# Mutating a minibinder against an Acinetobacter DUF2059 domain-containing protein

Target, DUF2059 domain-containing protein: MKKLMISAALSLSMLTPMYVMAAPATDASVKELLKVTNSEQMMDQMNAQMESVFSQSIQSAQAQQGEPLNPEQIKVVDKYSKKLTTTMSKALKWSDLEPELIKIYQGSFDQADINALIEFYKTPLGKKTIEKMPIIMQQSMTVGQNAMFKIMPELTESMKGFDTELRQAATKSKGKLVAE

Starting binder: SKKKKKRKKLIRKFLPSVIFIGTELVKSLLDFALSSGGNPTIVAIALGIIEGIIKVVSKIAKEAKKELNKD

The predicted pose of the binder on its target:
Amino acid sequence: MKKLMISAALSLSMLTPMYVMAAPATDASVKELLKVTNSEQMMDQMNAQMESVFSQSIQSAQAQQGEPLNPEQIKVVDKYSKKLTTTMSKALKWSDLEPELIKIYQGSFDQADINALIEFYKTPLGKKTIEKMPIIMQQSMTVGQNAMFKIMPELTESMKGFDTELRQAATKSKGKLVAE
Amino acid sequence: SKKKKKRKKLIRKFLPSVIFIGTELVKSLLDFALSSGGNPTIVAIALGIIEGIIKVVSKIAKEAKKELNKD
């Protein structure tokens, strides 16, 4: 009697922590997390910006060449620009990305974690984090850029002989025949 | 070898444009990633696309230089 009751009590206590720790996040809860962080709208904006930049970059590259494309070359550029844009838009459609993102989140977070993240991003501090992080990231990138600017004069000086030595090495390898 | 000279001329004409377009896409995506800074998922996707563009442009540039150096 006492031995059986003690064994049953130990078995119950061993099961409780496993149930709590193993609660996987639902697809619906991860979708809500992605919604409160504005993920679909941001992906749509990124796709639109890539299309615009690609189109503008083709025009700018043509202006740098100094020779306008003829009408047949313009047709080719337009055809392949549309192909690229369509292919990229299909690869980056939210309906295709969302299932993969859900799996990624579910692989790292349980239901309690996802619920806590959703609650955080709905708080004033959570919203402020989304608002202010772009500023922090821009200023942090400027720190890296400034570090690079500090070394540019020294790097430029140290590389002054490179082009000359590279040309000399190429001439030695080919047995120079510049008679013309 | 006239065929080879023609191919080299086309490479010299278009390679700078490929690099320019790739650079502008990277710069735009980097700016977008910074604007999305509160959303780590969007930042990570943008950085993944940037890496992909850099790899493609670098591969094209490497193959073009190899072709220009052929005899």

Every verdict on binding here comes from a prediction, and the structures too are computed rather than measured.

## p.Asn39Thr

Q: Binder loop residue Asn39 hydrogen-bonds to target Ser39 and the Thr37 backbone, and touches Met42. Can threonine stand in?

A: The variant ranks far worse and cannot be placed reliably on the target. Threonine may be too short to reach both hydrogen-bond partners. The starting binder remains the baseline.

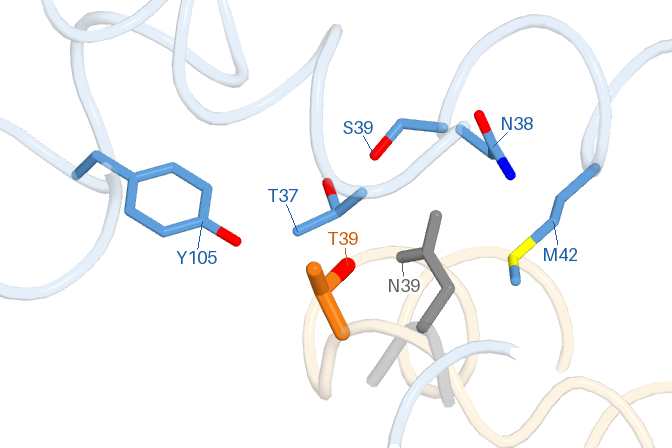
Mutation p.Asn39Thr, old side chain gray and new orange, with target Thr37, Ser39 and Met42 in blue. In every panel, a dashed line is a polar contact in that particular model; the discussion ignores those that don't recur across predictions.

## p.Leu25Phe + p.Leu29Ser + p.Gly38Lys

Q: On binder helix 1, Leu25 meets target Val53 and Phe54, and Leu29 meets Met46 and Met50. Loop residue Gly38 grazes the target around Met133. What follows when all three change?

A: Affinity is expected to fall sharply, and no dependable pose emerges. Serine may leave the methionines uncovered, though its effect is not isolated.

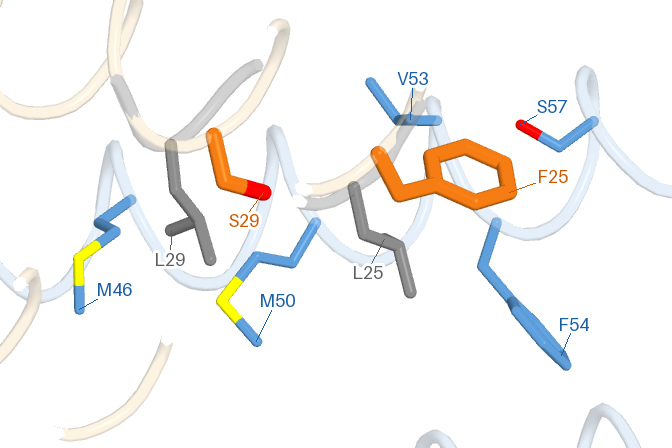
Mutations p.Leu25Phe + p.Leu29Ser, overlaid on the baseline pose, near target Met46, Met50, Val53 and Phe54.

## p.Ser28Asn + p.Leu29Pro + p.Ile45Arg

Q: Binder Ser28 hydrogen-bonds to target Gln49, Leu29 covers target Met46 and Met50, and Ile45, on helix 2, contacts target Met43 and Leu101. How do asparagine, proline and arginine fare?

A: They are predicted to impair binding severely, leaving the pose uncertain. Proline probably distorts helix 1, while arginine brings charge to a nonpolar patch.

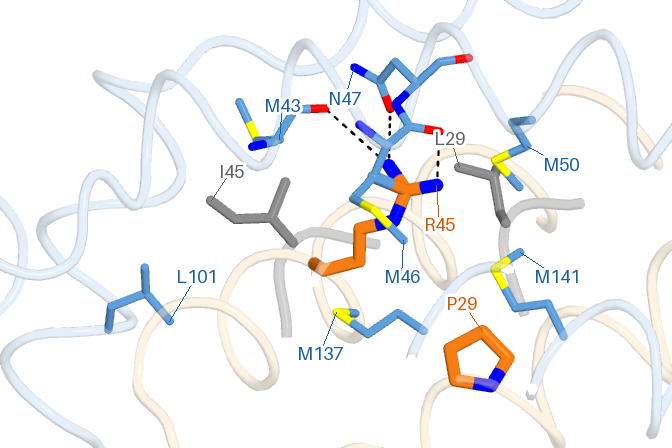
Mutations p.Leu29Pro + p.Ile45Arg with target Met43, Met46, Met50 and Leu101.

## p.Phe32Tyr

Q: Binder Phe32, on helix 1, lies against target Met42, Gln45, Met46 and Gln49. What does adding a hydroxyl do?

A: This variant is expected to be a much weaker binder, with no trustworthy placement. The site may lack room or a hydrogen-bond partner for the hydroxyl.

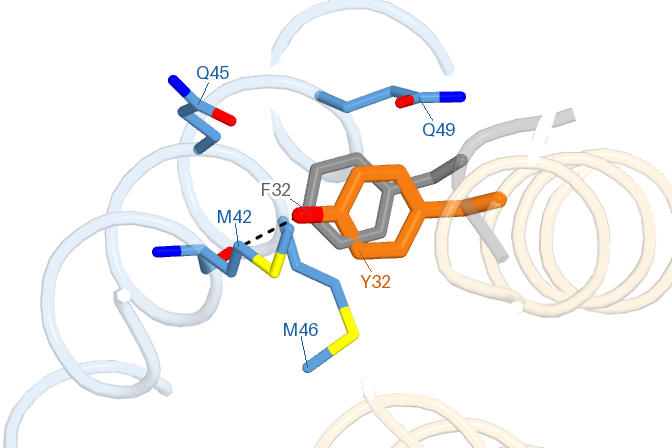
Mutation p.Phe32Tyr among target Met42, Gln45, Met46 and Gln49.

## p.Glu24Thr + p.Leu30Phe + p.Ser35Tyr + p.Thr41Ile

Q: Binder Glu24, Leu30 and Ser35, on helix 1, touch target Ser57, Met141 and, faintly, Pro134, respectively. Thr41, on helix 2, hydrogen-bonds to target Tyr105. How does replacing all four rank?

A: Far worse, with the complex unresolved. Isoleucine cannot keep that hydrogen bond, but the new aromatic rings could also cause crowding.

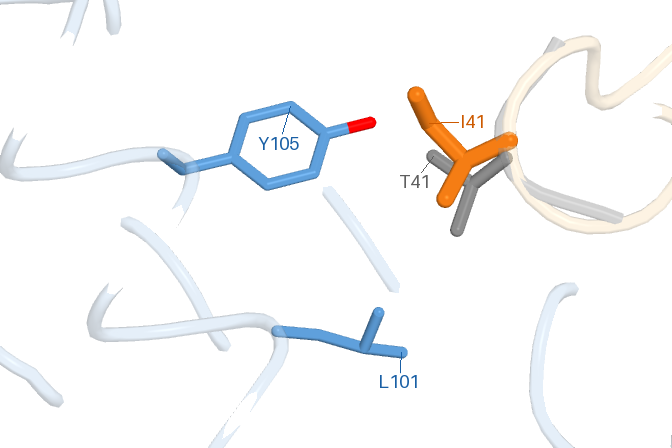
Mutation p.Thr41Ile, overlaid on the baseline pose, beside target Leu101 and Tyr105.

## p.Phe20Ile + p.Ile21Val + p.Leu30Ile + p.Asn39Asp

Q: Binder Phe20 and Ile21, on helix 1, cover the target helix around Ser57, and Leu30 meets target Met141. What if they are reshaped while the loop's hydrogen-bonding Asn39 turns acidic?

A: The mutations are expected to reduce affinity greatly, and no clear pose results. Aspartate lacks asparagine's hydrogen-bond donor, and smaller side chains may loosen packing.

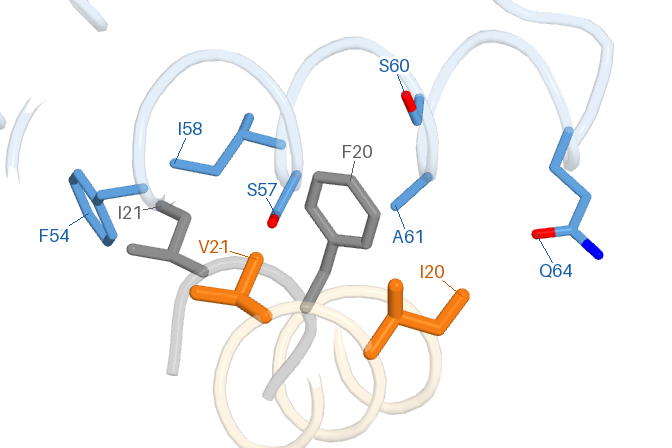
Mutations p.Phe20Ile + p.Ile21Val facing target Phe54, Ser57, Ile58 and Ala61.

## p.Phe20Leu + p.Leu25Ile + p.Gly37Val + p.Ile45Arg

Q: Binder Phe20, Leu25 and Ile45 sit around target Ser57, Val53 and Met43, respectively, while loop residue Gly37 brushes target Pro134. How does this combination fare?

A: It ranks far worse, without a credible pose. Arginine in nonpolar surroundings is again a suspect, although valine could also strain the loop.

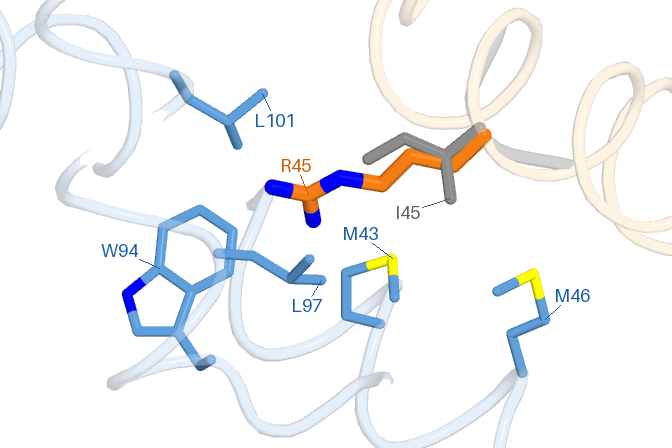
Mutation p.Ile45Arg, overlaid on the baseline pose, near target Met43, Trp94, Leu97 and Leu101.

## p.Ile45Thr

Q: Binder Ile45 rests on target Met43 and Leu101. What happens with threonine, also branched but smaller and polar?

A: Threonine is predicted to impair binding. It touches target Met43 and Met46 but loses Leu101. Binder Asn39 also loses target Met42, and binder Ile49 loses target Met46. A larger hydrophobic side chain probably seats helix 2 better.

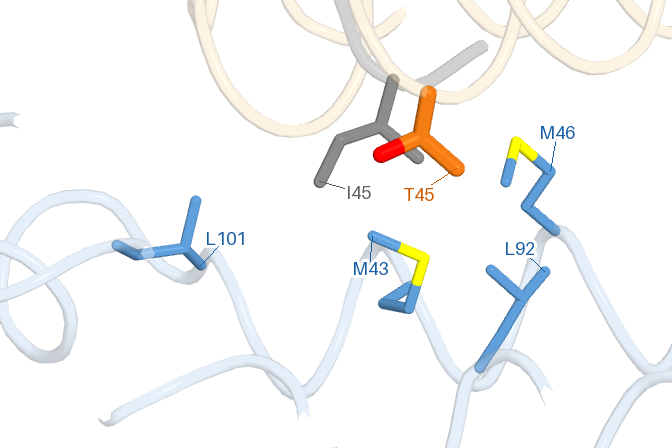
Mutation p.Ile45Thr with target Met43, Met46 and Leu101.

## p.Leu34Met + p.Gly38Tyr + p.Ile42Ser

Q: Binder Leu34, on helix 1, contacts target Met137, Gln138 and Met141, and Gly38 skims target Met133. Ile42, on helix 2, meets target Ser39, Met42 and Met43. What do two longer residues and a serine bring?

A: A much weaker binder is expected, its placement unclear. Serine may remove hydrophobic packing, and tyrosine may crowd the loop.

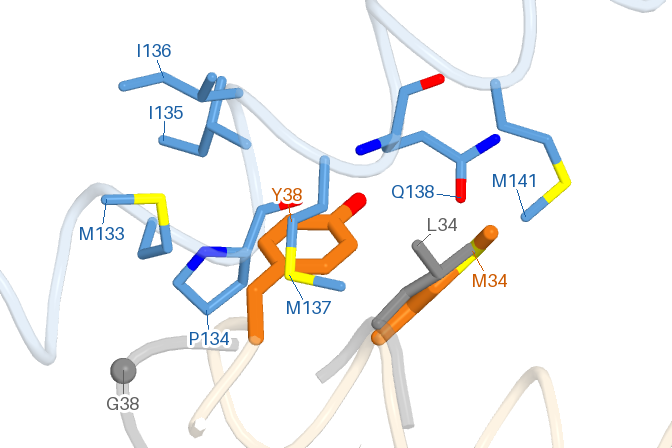
Mutations p.Leu34Met + p.Gly38Tyr, overlaid on the baseline pose, by target Met133, Pro134, Met137 and Met141.

## p.Lys13Met + p.Ser17Thr + p.Leu25Val

Q: On helix 1, binder Ser17 and the Lys13 backbone hydrogen-bond to target Gln65, while Leu25 meets target Val53 and Phe54. Where does replacing them lead?

A: The variant ranks worse, and its contacts cannot be read reliably. Valine's shorter reach and the modest helix propensity of valine and threonine may contribute.

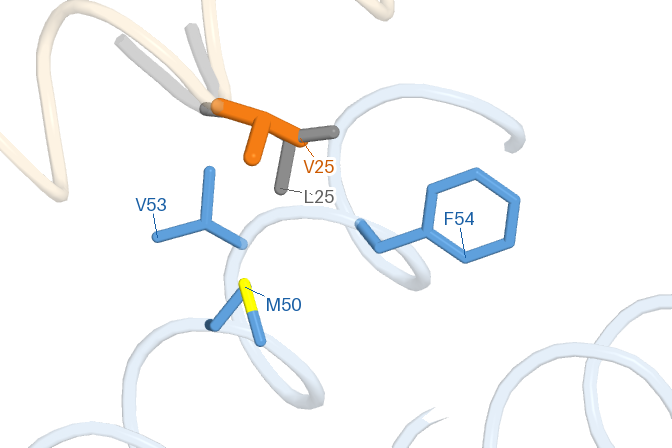
Mutation p.Leu25Val opposite target Met50, Val53 and Phe54.

## p.Ser35Phe

Q: Binder Ser35, late in helix 1, only grazes target Pro134. What does a large ring change?

A: Predicted binding stays about the same, so the starting binder remains the baseline. Phenylalanine also merely brushes Pro134, while binder Phe20 loses target Ala61. Position 35 appears peripheral.

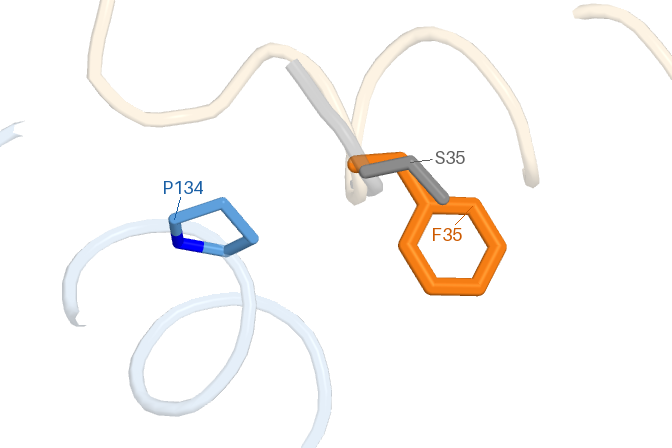
Mutation p.Ser35Phe beside target Pro134.

## p.Phe32Ala + p.Asn39Ser + p.Val43Leu + p.Ile49Val

Q: Binder Phe32 and Asn39 both contact target Met42. On helix 2, Val43 skims target Met137, and Ile49 meets target Met46 and Leu92. What if Val43 grows and the others shrink?

A: This is expected to reduce affinity steeply, and no firm pose emerges. Losing the ring and the amide plausibly matters, since both positions are sensitive when mutated alone.

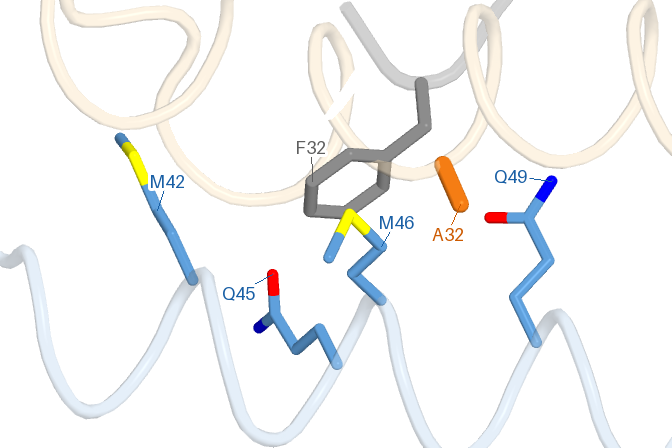
Mutation p.Phe32Ala, overlaid on the baseline pose, among target Met42, Gln45, Met46 and Gln49.

## p.Leu25Gln

Q: Binder Leu25 lies against target Val53 and Phe54. How does polar glutamine fare there?

A: It is predicted to improve binding, and this variant becomes the baseline. Gln25 hydrogen-bonds to the backbone of target Met50 and rests against Met50 and Val53. Its methylene groups probably preserve some packing while its amide adds a polar anchor.

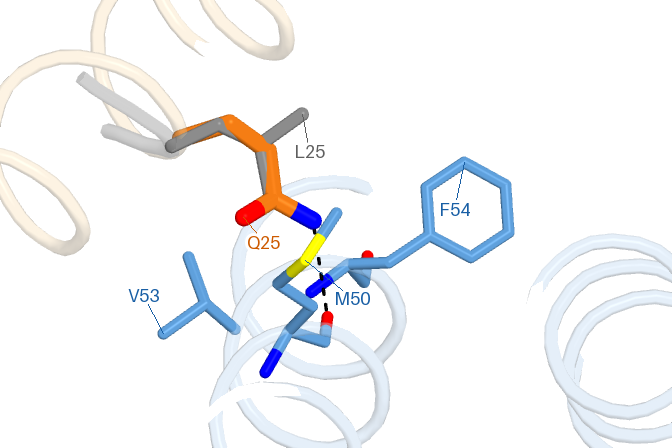
Mutation p.Leu25Gln with target Met50, Val53 and Phe54.

## p.Pro16Glu + p.Phe20Lys + p.Ile21Ala + p.Gln25Val

Q: Binder Pro16, in helix 1, has no steady target partner. Phe20 and Ile21 flank target Ser57, and Gln25 bonds to target Met50. What do two charges and two smaller residues do?

A: The variant ranks far worse and has no reliable pose. Alanine likely gives up packing on target Phe54 and Ile58, and valine cannot make glutamine's hydrogen bond.

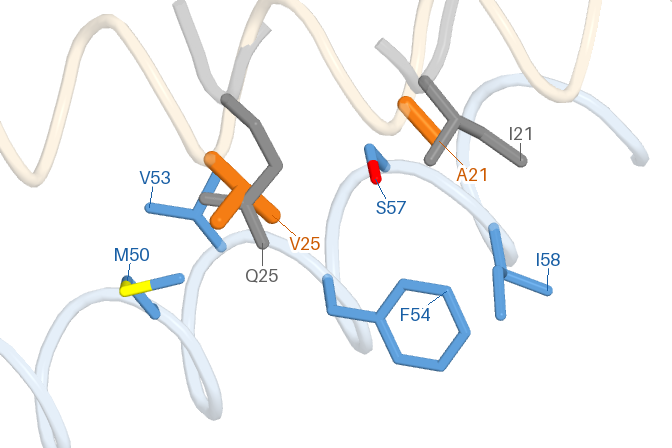
Mutations p.Ile21Ala + p.Gln25Val, overlaid on the baseline pose, near target Met50, Phe54 and Ile58.

## p.Ile21Ala + p.Gln25Val + p.Asn39Ser + p.Thr41Tyr

Q: Binder Ile21 contacts target Phe54, Ser57 and Ile58. Binder Gln25, Asn39 and Thr41 hydrogen-bond to target Met50, Ser39 and Tyr105, respectively. What comes of changing all four?

A: Binding is predicted to be heavily impaired, with the pose in doubt. Packing and hydrogen bonds may suffer together, so no single mutation takes the blame.

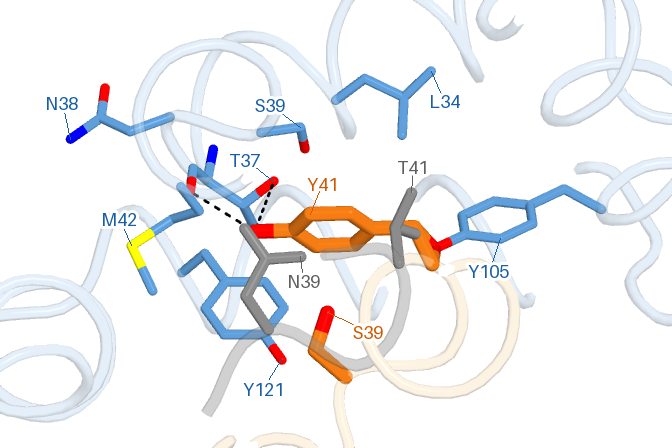
Mutations p.Asn39Ser + p.Thr41Tyr near target Thr37, Ser39 and Tyr105.

## p.Phe20Tyr + p.Glu24Lys + p.Leu34Val + p.Ile49Thr

Q: Binder Phe20 and Glu24 touch target Ser57, Leu34 meets the target's Met137 patch, and Ile49 now contacts target Met46, Met50 and Leu92. How do their replacements fare?

A: Together they are expected to enhance affinity, and all join the baseline. Tyr20 adds target Ala61, Lys24 and Val34 keep their predecessors' partners, and Thr49 loses target Leu92. These small shifts do not clearly explain the gain.

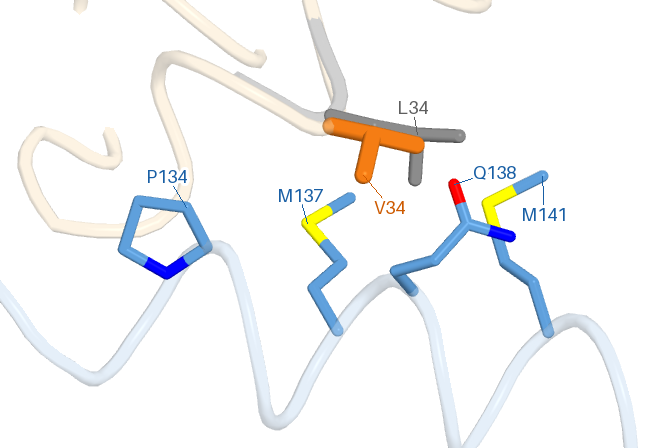
Mutation p.Leu34Val against target Met137, Gln138 and Met141.

## p.Lys13His + p.Pro16Ser + p.Val56Ile

Q: Binder Lys13 now only grazes target Gln65, while Pro16 and helix 2's Val56 lack steady target contacts. What do histidine, serine and isoleucine bring?

A: The variant is expected to be a stronger binder and becomes the baseline. His13 hydrogen-bonds to target Gln62 and leans on Gln65 and Leu69. Ser16 brushes target Gln65, and Ile56 reaches target Met88. Binder Lys9, Phe14 and Val18 also gain target Glu67, Tyr80 and Leu84, respectively. Removing proline may let helix 1 settle closer, but the credit belongs to the set.

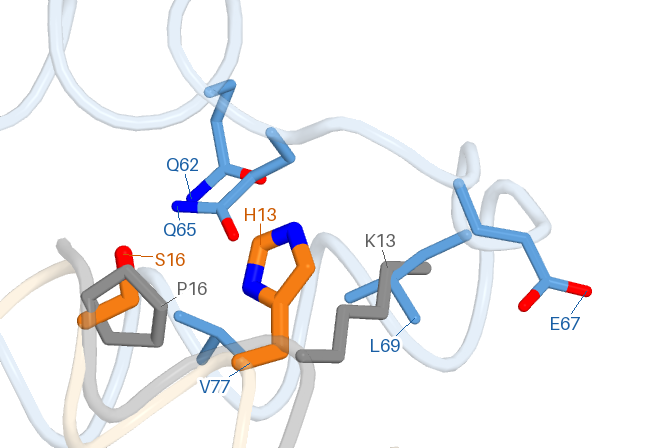
Mutations p.Lys13His + p.Pro16Ser, with the previous binder overlaid on the new pose, near target Gln62, Gln65 and Leu69.

## What this target wants

The best design ranks far better than the start and has a confidently predicted interface. It carries p.Lys13His + p.Pro16Ser + p.Phe20Tyr + p.Glu24Lys + p.Leu25Gln + p.Leu34Val + p.Ile49Thr + p.Val56Ile.

Final binder: SKKKKKRKKLIRHFLSSVIYIGTKQVKSLLDFAVSSGGNPTIVAIALGTIEGIIKIVSKIAKEAKKELNKD

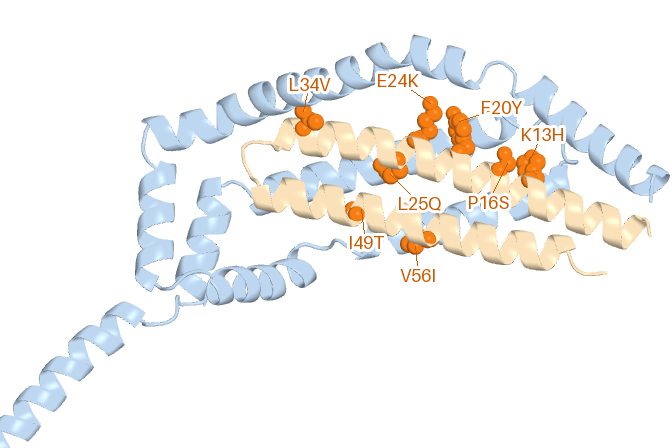
The final complex, target pale blue and binder pale orange, with mutated side chains as orange spheres.

The predictions favor hydrophobic binder side chains against the target's Met42, Met43, Met46 and Met50. Single mutations support keeping binder Phe32 and Ile45, while the evidence for Leu29 and Ile42, and for Ile21 farther along the interface, comes from combinations.

They also favor well-placed polar groups on the binder: amides at 25 and 39 that reach the target backbone, and probably Thr41's hydroxyl toward target Tyr105. Binder His13, Ser16 and Ile56 together extend the modelled interface, and every improved design keeps an aromatic ring at 20.

The predictions disfavor tyrosine at binder position 32 and threonine at 39 or 45. Less directly, they argue against arginine at 45, proline at 29, valine at 25, smaller residues at 21 and bulky replacements for the loop glycines.